# Nanobody variants against a Lahexavirus thioredoxin domain-containing protein

The target was a thioredoxin domain-containing protein from Lahexavirus, and the sequence used may represent one domain of it. The site lay mostly on loops, bordered by helices and a strand. All structures and binding outcomes described here were computational predictions, and none was measured experimentally.

Target sequence: MTNVKFFTAAWCVNCKNIKPVVEQYANVEYVDIDTEAGMEAASKLGIRGIPTLVKEDGEKISGANIHKVKEFLGVM

Starting nanobody (VHH) sequence: QVQLVESGGGLVQAGGSLRLSCTASGYTDSGVRMAWYRQAPGKERELVAAIIDDGPTTYADSVKGRFTISRDNTKNTVSLQMDSLKPEDTAVYYCNASMDDYEDLMEFIFWGQGTQVTVSS

The two are predicted to dock like this:
């Protein structure tokens, strides 16, 4: 299973919408952008929005399009 | 582009009040969350108060009953009324906004530069 960092926040509806799919197909490390550590990690990677998924090799995708998220995770 | 401009910080005696204001330029859509965070020296940044559109509000337990967040959507402005201030409220206060991107189904996150609040005993 793919390992991903999932940049998110509790108030993010789009993040909530993809969470079940991401958890089904990947091992998830959550990065809460409402924390200083999460905000710093996002800044270092040039992440300006959520949800954003980052693979171990640095490949990333942003947004809550389920089709694109599944393709990113190798399901489609 | 969204820019956040903060004002209202300063030095105040314990028990006093301050009103912070933050105006978002370039904002056009609903669904925007606006919030105040603060960071004291040697501590992590923490949420103080948030408001989604003109509806739900959230407050940190440490400020409930003393701080009030309000929003004027006609001016894209969020305010934080801070009453009964304590020395432990001393921090840099940051305005934060999220903007919906309906095409990409994501939230863009913007931060202000911060404004210093110092509460002397």
């Amino acid at each position: 299973m793919t390992n991903v960092k999932f940049f998110t926040a509790a108030w993010c509806v789009n993040c909530k919408n993809i969470k079940p799919v991401v958890e089904q197909y990947a091992n998830v490390e959550y990065v809460d952008i409402d924390t200083e550590a999460g905000m710093e990690a996002a800044s270092k990677l040039g992440i300006r929005g959520i949800p954003t998924l980052v693979k171990e090799d640095g490949e990333k995708i942003s947004g809550a399009n389920i089709h694109k998220v599944k393709e990113f995770l190798g399901v489609m | 582009q969204v820019q956040l401009v903060e004002s209202g910080g300063g030095l105040v005696q314990a028990g006093g009040s301050l009103r912070l204001s933050c105006t978002a330029s370039g904002y056009t859509d609903s669904g925007v969350r606006m919030a105040w965070y603060r960071q004291a020296p040697g501590k992590e940044r923490e949420l103080v108060a948030a408001i989604i559109d003109d509806g739900p509000t959230t407050y940190a337990d440490s400020v409930k009953g003393r701080f009030t967040i309000s929003r004027d959507n006609t001016k894209n402005t969020v305010s934080l009324q801070m009453d009964s201030l304590k020395p432990e409220d001393t921090a840099v206060y940051y305005c934060n906004a999220s903007m919906d991107d309906y095409e990409d189904l994501m939230e863009f996150i913007f931060w202000g530069q911060g404004t210093q609040v110092t509460v002397s005993s």

The starting binder engaged the site mainly through its CDR3 loop, where L105, E107 and I109 formed backbone-to-backbone hydrogen bonds with target A64, I50 and R48, respectively. Binder R33, S98, E107 and I109 gathered around target W11, a loop tryptophan, while framework residues met target D34, E36 and M39. Each variant was built from and compared with the working design, meaning the best design up to that point. All mutations were in the binder.

## 1. L105P/M106I

The CDR3 mutations L105P/M106I were predicted to impair binding severely. Binder L105 had rested against target A64 and used its backbone to hydrogen-bond with target N14 and A64, while binder M106 lay against target G49 and S62. The variant could not be placed reliably on the target and was dropped. Proline lacks an amide hydrogen and restricts the backbone, so it may have disrupted this pairing.

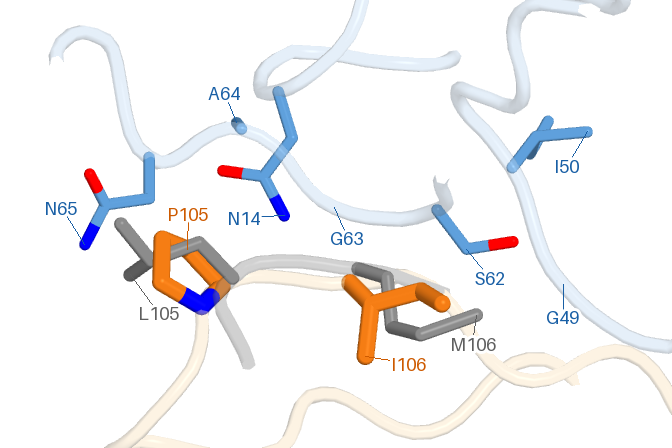
M106I and L105P near target N14, G49, S62 and A64, with old side chains in gray, new ones in orange and target residues in blue. Here and below, any dashes link polar atoms that lie close in one sampled model; only those that persist from model to model count as bonds in the text.

## 2. R33E/L105P/E107D

R33E/L105P/E107D also greatly impaired predicted binding and was discarded. Binder R33 in CDR1 and E107 had both touched target W11, and E107 had hydrogen-bonded to target N14. Besides carrying the proline, this variant put a negative charge near target D34 and shortened the side chain at binder position 107. Any of these could have mattered, but no dependable binding mode emerged to distinguish them.

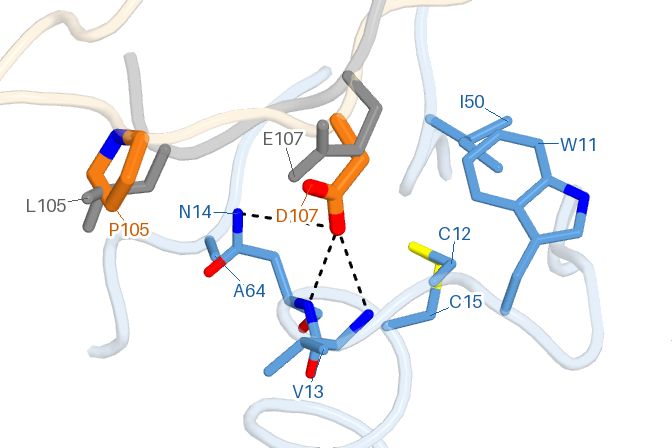
E107D and L105P with target W11, N14, I50 and A64.

## 3. S98G/L105G

With S98G/L105G, binding was predicted to be much weaker, and the starting design was retained. The mutations removed the CDR3 side chains that had met target W11 and A64, respectively. Two glycines may also have made the loop too flexible, although the modelled complex was too uncertain to show new contacts.

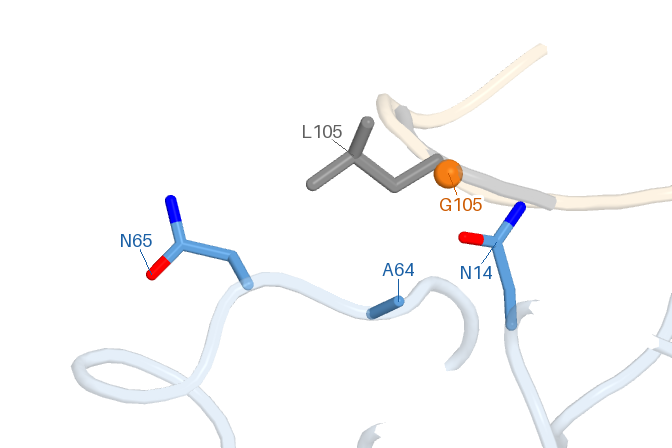
L105G beside target N14, A64 and N65.

## 4. L105M/E107K

L105M/E107K was predicted to impair binding sharply and was not kept. Methionine preserved a hydrophobic side chain at binder position 105, whereas lysine reversed the charge of the residue that had contacted target W11 and N14. The binder's position was unresolved, so neither change could be singled out.

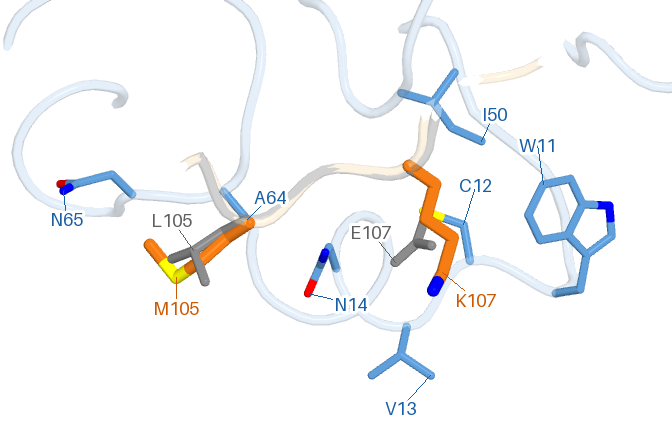
E107K and L105M near target W11, N14, I50 and A64.

## 5. L105Y/E107K

The related pair L105Y/E107K likewise impaired predicted binding by a wide margin and was set aside. A bulky ring replaced the leucine next to target A64, and again no trustworthy complex resulted. The lysine shared with the previous variant was a plausible cause, but both variants had also lost binder L105.

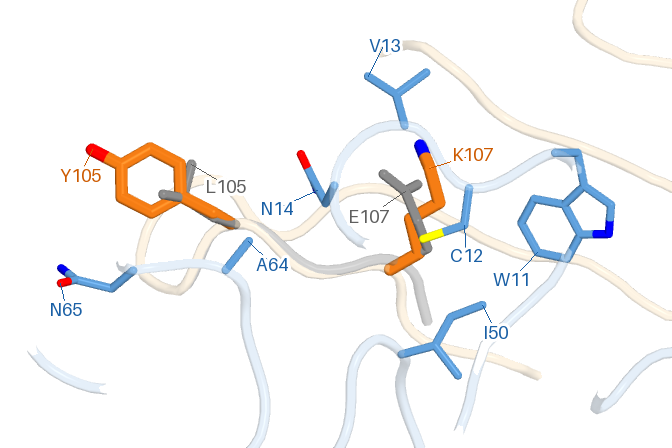
E107K and L105Y near target W11, N14, I50 and A64.

## 6. R33K/F108Y

R33K/F108Y was predicted to improve binding, and both mutations entered the working design. In CDR1, K33 kept the arginine's contact with target W11 and added a salt bridge to target D34. In CDR3, Y108 lay against target R48 as phenylalanine had. Binder V32 and I52 also reached target W11, and binder I109 exchanged target W11 for M39. In the framework, Y37 lost its hydrogen bond to target D34 and R45 left target M39. The new charge pair offered a reasonable explanation, although neither mutation was tested alone.

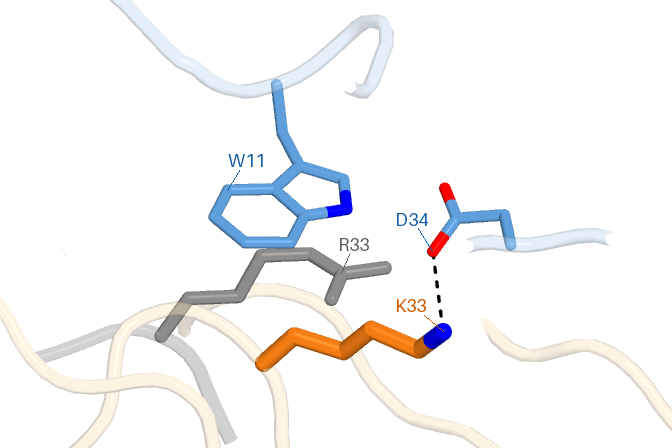
R33K with target W11 and D34.

## 7. E107D/I109R

Introducing E107D/I109R strongly impaired predicted binding, so the working design stood. Binder I109 had nestled against target I33, M39 and G49, a largely nonpolar surface likely to suit arginine poorly. Aspartate may also have been too short to reproduce the contacts of binder E107 with target W11 and N14. Without a reliable model of the complex, both ideas remained conjecture.

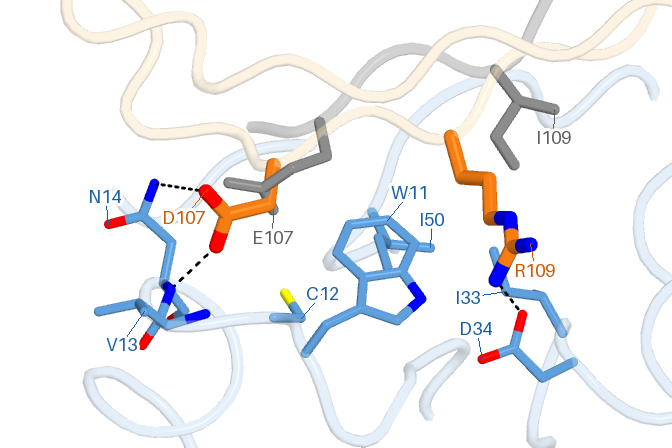
E107D and I109R among target W11, N14, I33, D34 and I50.

## 8. L105T/I109T

L105T/I109T was predicted to impair binding heavily and was abandoned. Smaller, more polar threonines replaced hydrophobic CDR3 residues that had touched target A64 at one end of the paired backbone and target I33 and M39 at the other. Weaker packing may have loosened this stretch, but the variant's contacts could not be assigned.

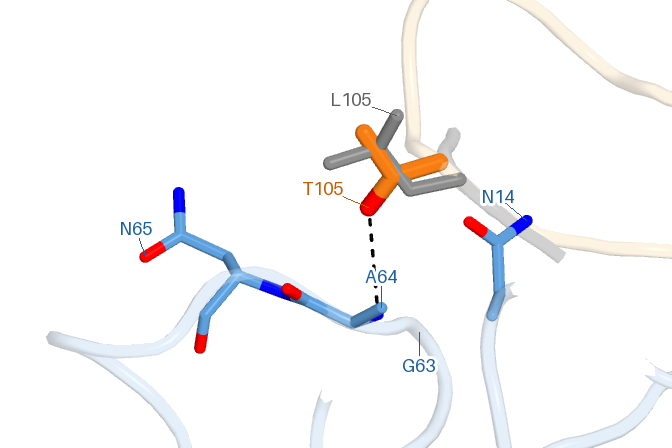
L105T beside target N14, G63, A64 and N65.

## 9. I52M/E107V

Predicted binding improved with I52M/E107V, which became the working design. In CDR2, M52 touched target W11 as isoleucine had. Binder V107 gave up the glutamate's hydrogen bond to target N14 but retained the contact with target W11 and the backbone bond to target I50. The lost bond was therefore dispensable in this setting. A nonpolar side chain may have avoided the cost of stripping water from a charge beside the tryptophan, though methionine could also have contributed.

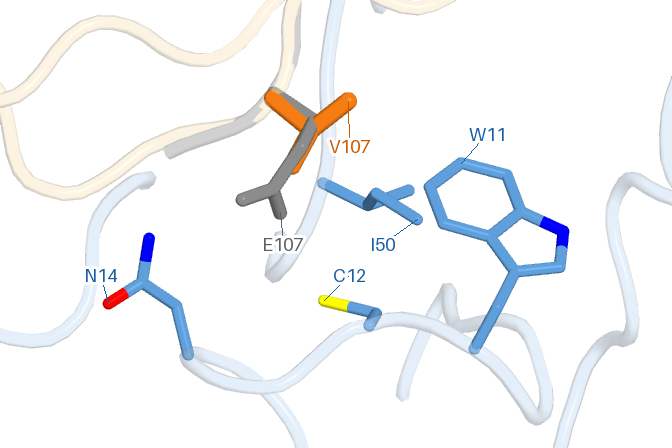
E107V with target W11, C12, N14 and I50.

## 10. K33R/L105K

K33R/L105K was predicted to impair binding and was not carried forward. Binder R33 preserved the contact with target W11 and the salt bridge to target D34, and binder K105 preserved the leucine's interactions with target N14 and A64. The contacts thus did not explain the decline.

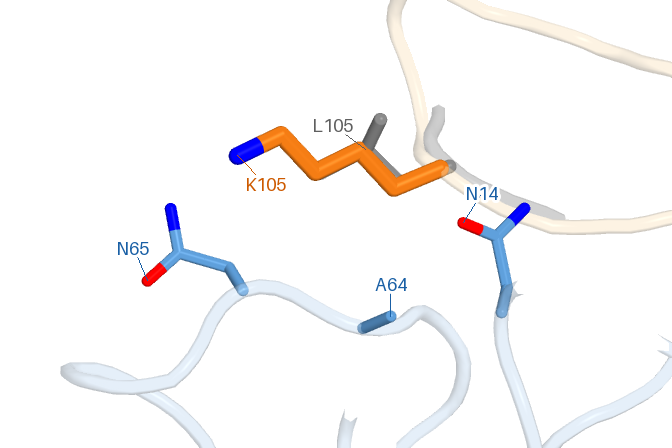
L105K next to target N14, A64 and N65.

## 11. S98Q/L105I

For S98Q/L105I, the prediction was a large impairment of binding, and the working design was unchanged. Binder Q98 still touched target W11, while binder I105 kept its backbone bonds and added packing against target N14. Binder R45 and I109 also gained interactions with target S43 and R48, respectively. These added contacts gave no clear reason for the loss. A longer polar residue beside the tryptophan, or branching close to the paired backbone, may have been unfavorable.

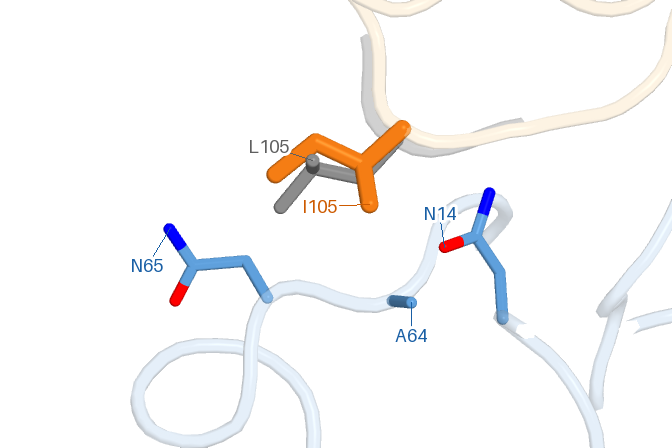
L105I next to target N14, A64 and N65.

## 12. V32A/Y108F/I109V

V32A/Y108F/I109V was predicted to impair binding substantially and was rejected. All three side chains became smaller. Binder F108 and V109 maintained the contacts with target R48 and I33, but A32 in CDR1 no longer reached target W11. Binder M52 also left that tryptophan, and binder K33 lost its salt bridge to target D34. New contacts with target E36, M39 and A64 apparently did not make up for the looser hold of CDR1 and CDR2.

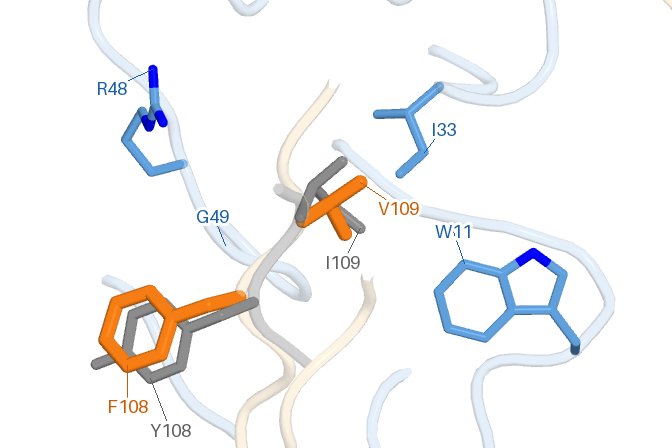
I109V and Y108F with target W11, I33, R48 and G49.

## 13. S98L/M106I/Y108W

The CDR3 mutations S98L/M106I/Y108W improved predicted binding, and all three were adopted. Binder L98 reached target I33 as well as W11, which serine had already touched. Binder I106 stayed against target G49 and S62 and traded target G63 for I50, while binder W108 kept an aromatic ring against target R48.

Binder V107 gained packing with target I50, and framework R45 and L47 engaged target S43 and E36, respectively, although binder K33 left target W11. Fuller coverage of the target's nonpolar residues probably helped, but no single mutation could be credited. The presence of M106I here also pointed to proline as the likelier problem in the first variant.

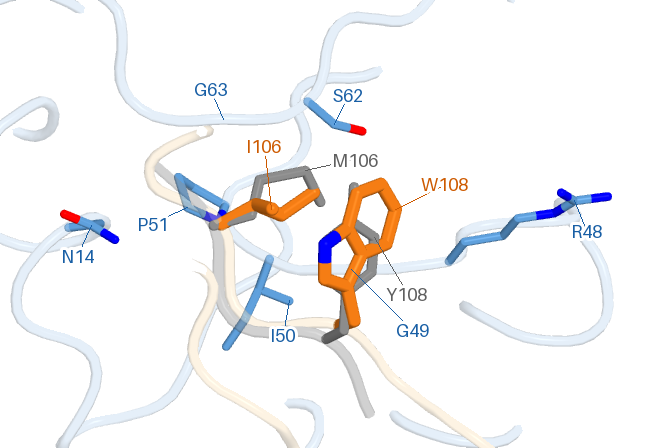
M106I and Y108W near target R48, G49, I50 and S62.

## 14. D104S/V107S

D104S/V107S was predicted to impair binding severely and was dropped. Binder position 104 only grazed target G63 and A64 with either side chain. Binder S107 kept the backbone bond to target I50 but lost the valine's packing against target W11 and I50, suggesting that this nonpolar contact mattered. Among other shifts, binder K33 replaced V32 against target W11, and framework hydrogen bonds to target S43 and E36 disappeared.

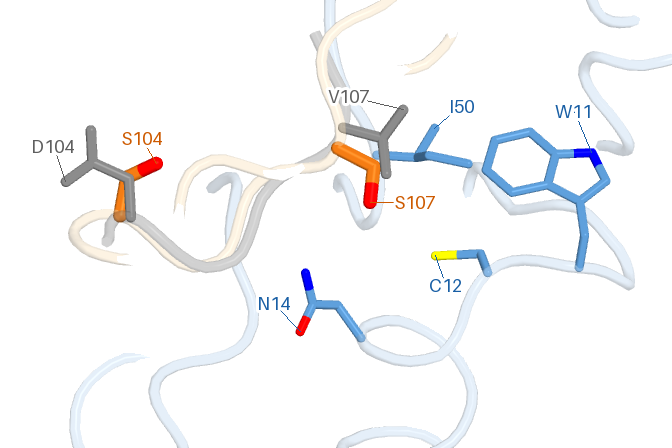
V107S and D104S, shown with target W11, C12, N14 and I50.

## 15. L98F/V107Y

L98F/V107Y left predicted binding essentially unchanged, so the working design kept L98 and V107. Both rings preserved the earlier contacts at their positions, with binder F98 adding target M39 and I50, and binder Y107 adding target C12 and N14. Meanwhile, binder I106 lost contact with target I50, and binder R45 lost its bond to target S43. The site appeared to have room for this aromatic pair, but the extra contacts brought no net benefit.

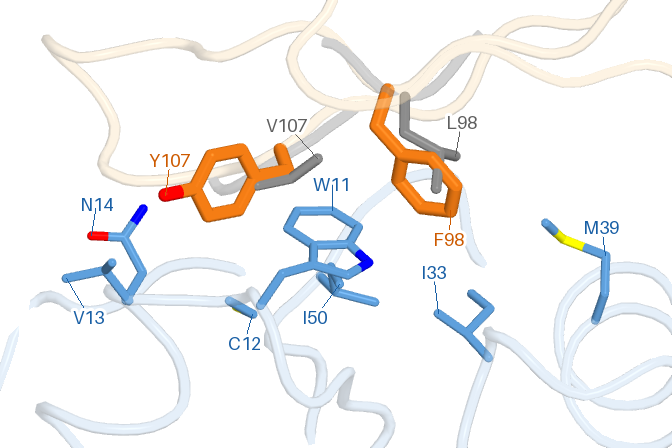
V107Y and L98F among target W11, C12, N14, I33, M39 and I50.

## 16. K33R/L98R/V107A

Combining K33R/L98R/V107A greatly impaired predicted binding, and the variant was discarded. All three new residues touched target W11. However, binder R33 lacked the salt bridge to target D34, binder R98 lost target I33, and binder A107 held target I50 only through the backbone. The nanobody shifted on the target, rearranging its framework contacts. Added charge and reduced bulk over the nonpolar patch may together have displaced it.

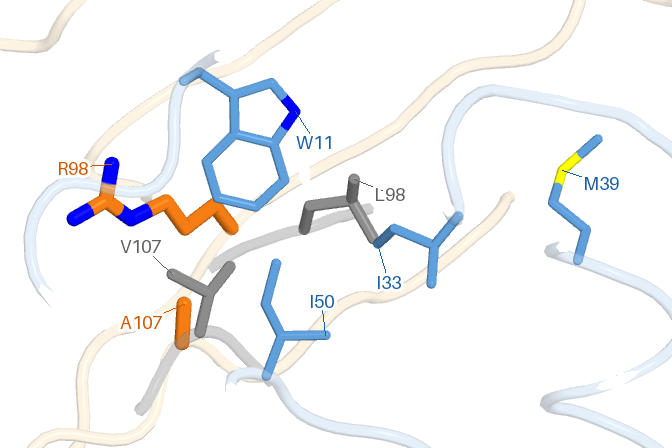
V107A and L98R with target W11, I33, M39 and I50.

## 17. V32F/N96L

V32F/N96L was predicted to impair binding sharply and was not retained. Binder V32 had rested on target W11, and N96 in CDR3 had only brushed target M39, but neither replacement made a persistent contact. The salt bridge to target D34 and the framework hydrogen bonds to target S43 and E36 were lost, while binder D104 gained bonds to target A64 and K68. Phenylalanine may have been too large for the valine's place.

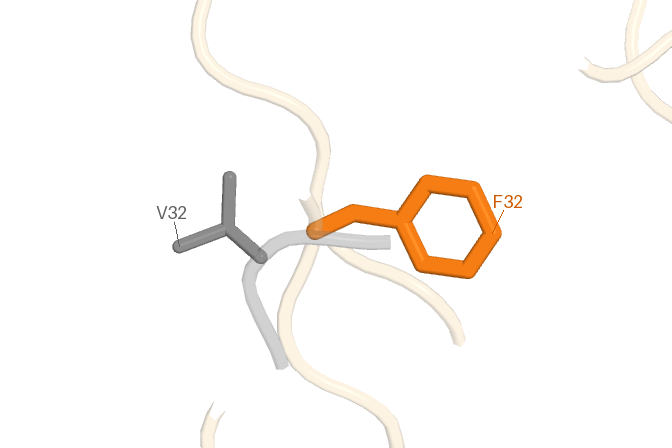
V32F, with the old binder superimposed on the new pose and no target residue near enough to be drawn.

## The final design and the target's preferences

The best design was variant 13, which carried R33K/I52M/S98L/M106I/E107V/F108W relative to the start. It was predicted to bind far better than the starting nanobody, and its interface was modelled with confidence.

Final sequence: QVQLVESGGGLVQAGGSLRLSCTASGYTDSGVKMAWYRQAPGKERELVAAIMDDGPTTYADSVKGRFTISRDNTKNTVSLQMDSLKPEDTAVYYCNALMDDYEDLIVWIFWGQGTQVTVSS

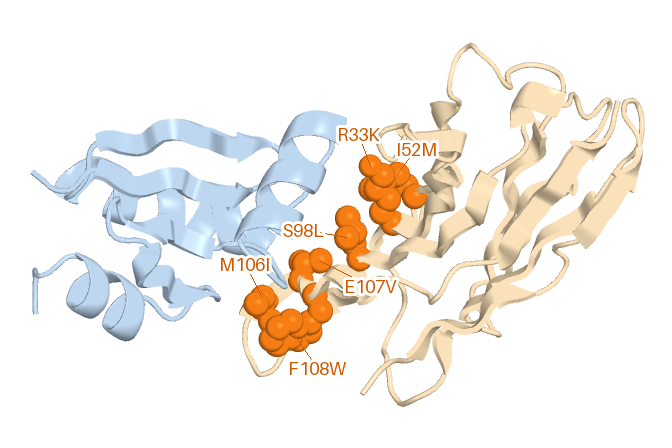
The final complex, with the target in pale blue, the binder in pale orange and side chains that differ from the start as orange spheres.

The predictions favored a CDR3 whose backbone paired with target A64, I50 and R48 through binder positions 105, 107 and 109, supported by hydrophobic side chains. Binder I106 lay against target G49, I50 and S62, an aromatic residue at binder position 108 covered target R48, and binder I109 and W111 met target M39. Every variant that replaced binder L105 or I109 fared worse, even with conservative substitutions, although each also carried other mutations.

Around target W11, the predictions favored medium-sized nonpolar residues, namely binder V32, M52, L98 and V107, with K33 nearby to pair with target D34. Aromatic residues at binder positions 98 and 107 were tolerated together without gain. In the framework, R45 bonded to target E40 and S43 and L47 to target E36, though binder E46 remained close to the like charge of target E36.

The predictions disfavored variants with proline or glycine in the paired stretch, alanine or phenylalanine at binder position 32, or charged, polar or very small replacements at binder positions 98, 107 and 109. Additional contacts alone did not ensure better predicted binding. The favored design combined backbone pairing, nonpolar coverage of target W11, I33 and I50, and the salt bridge to target D34.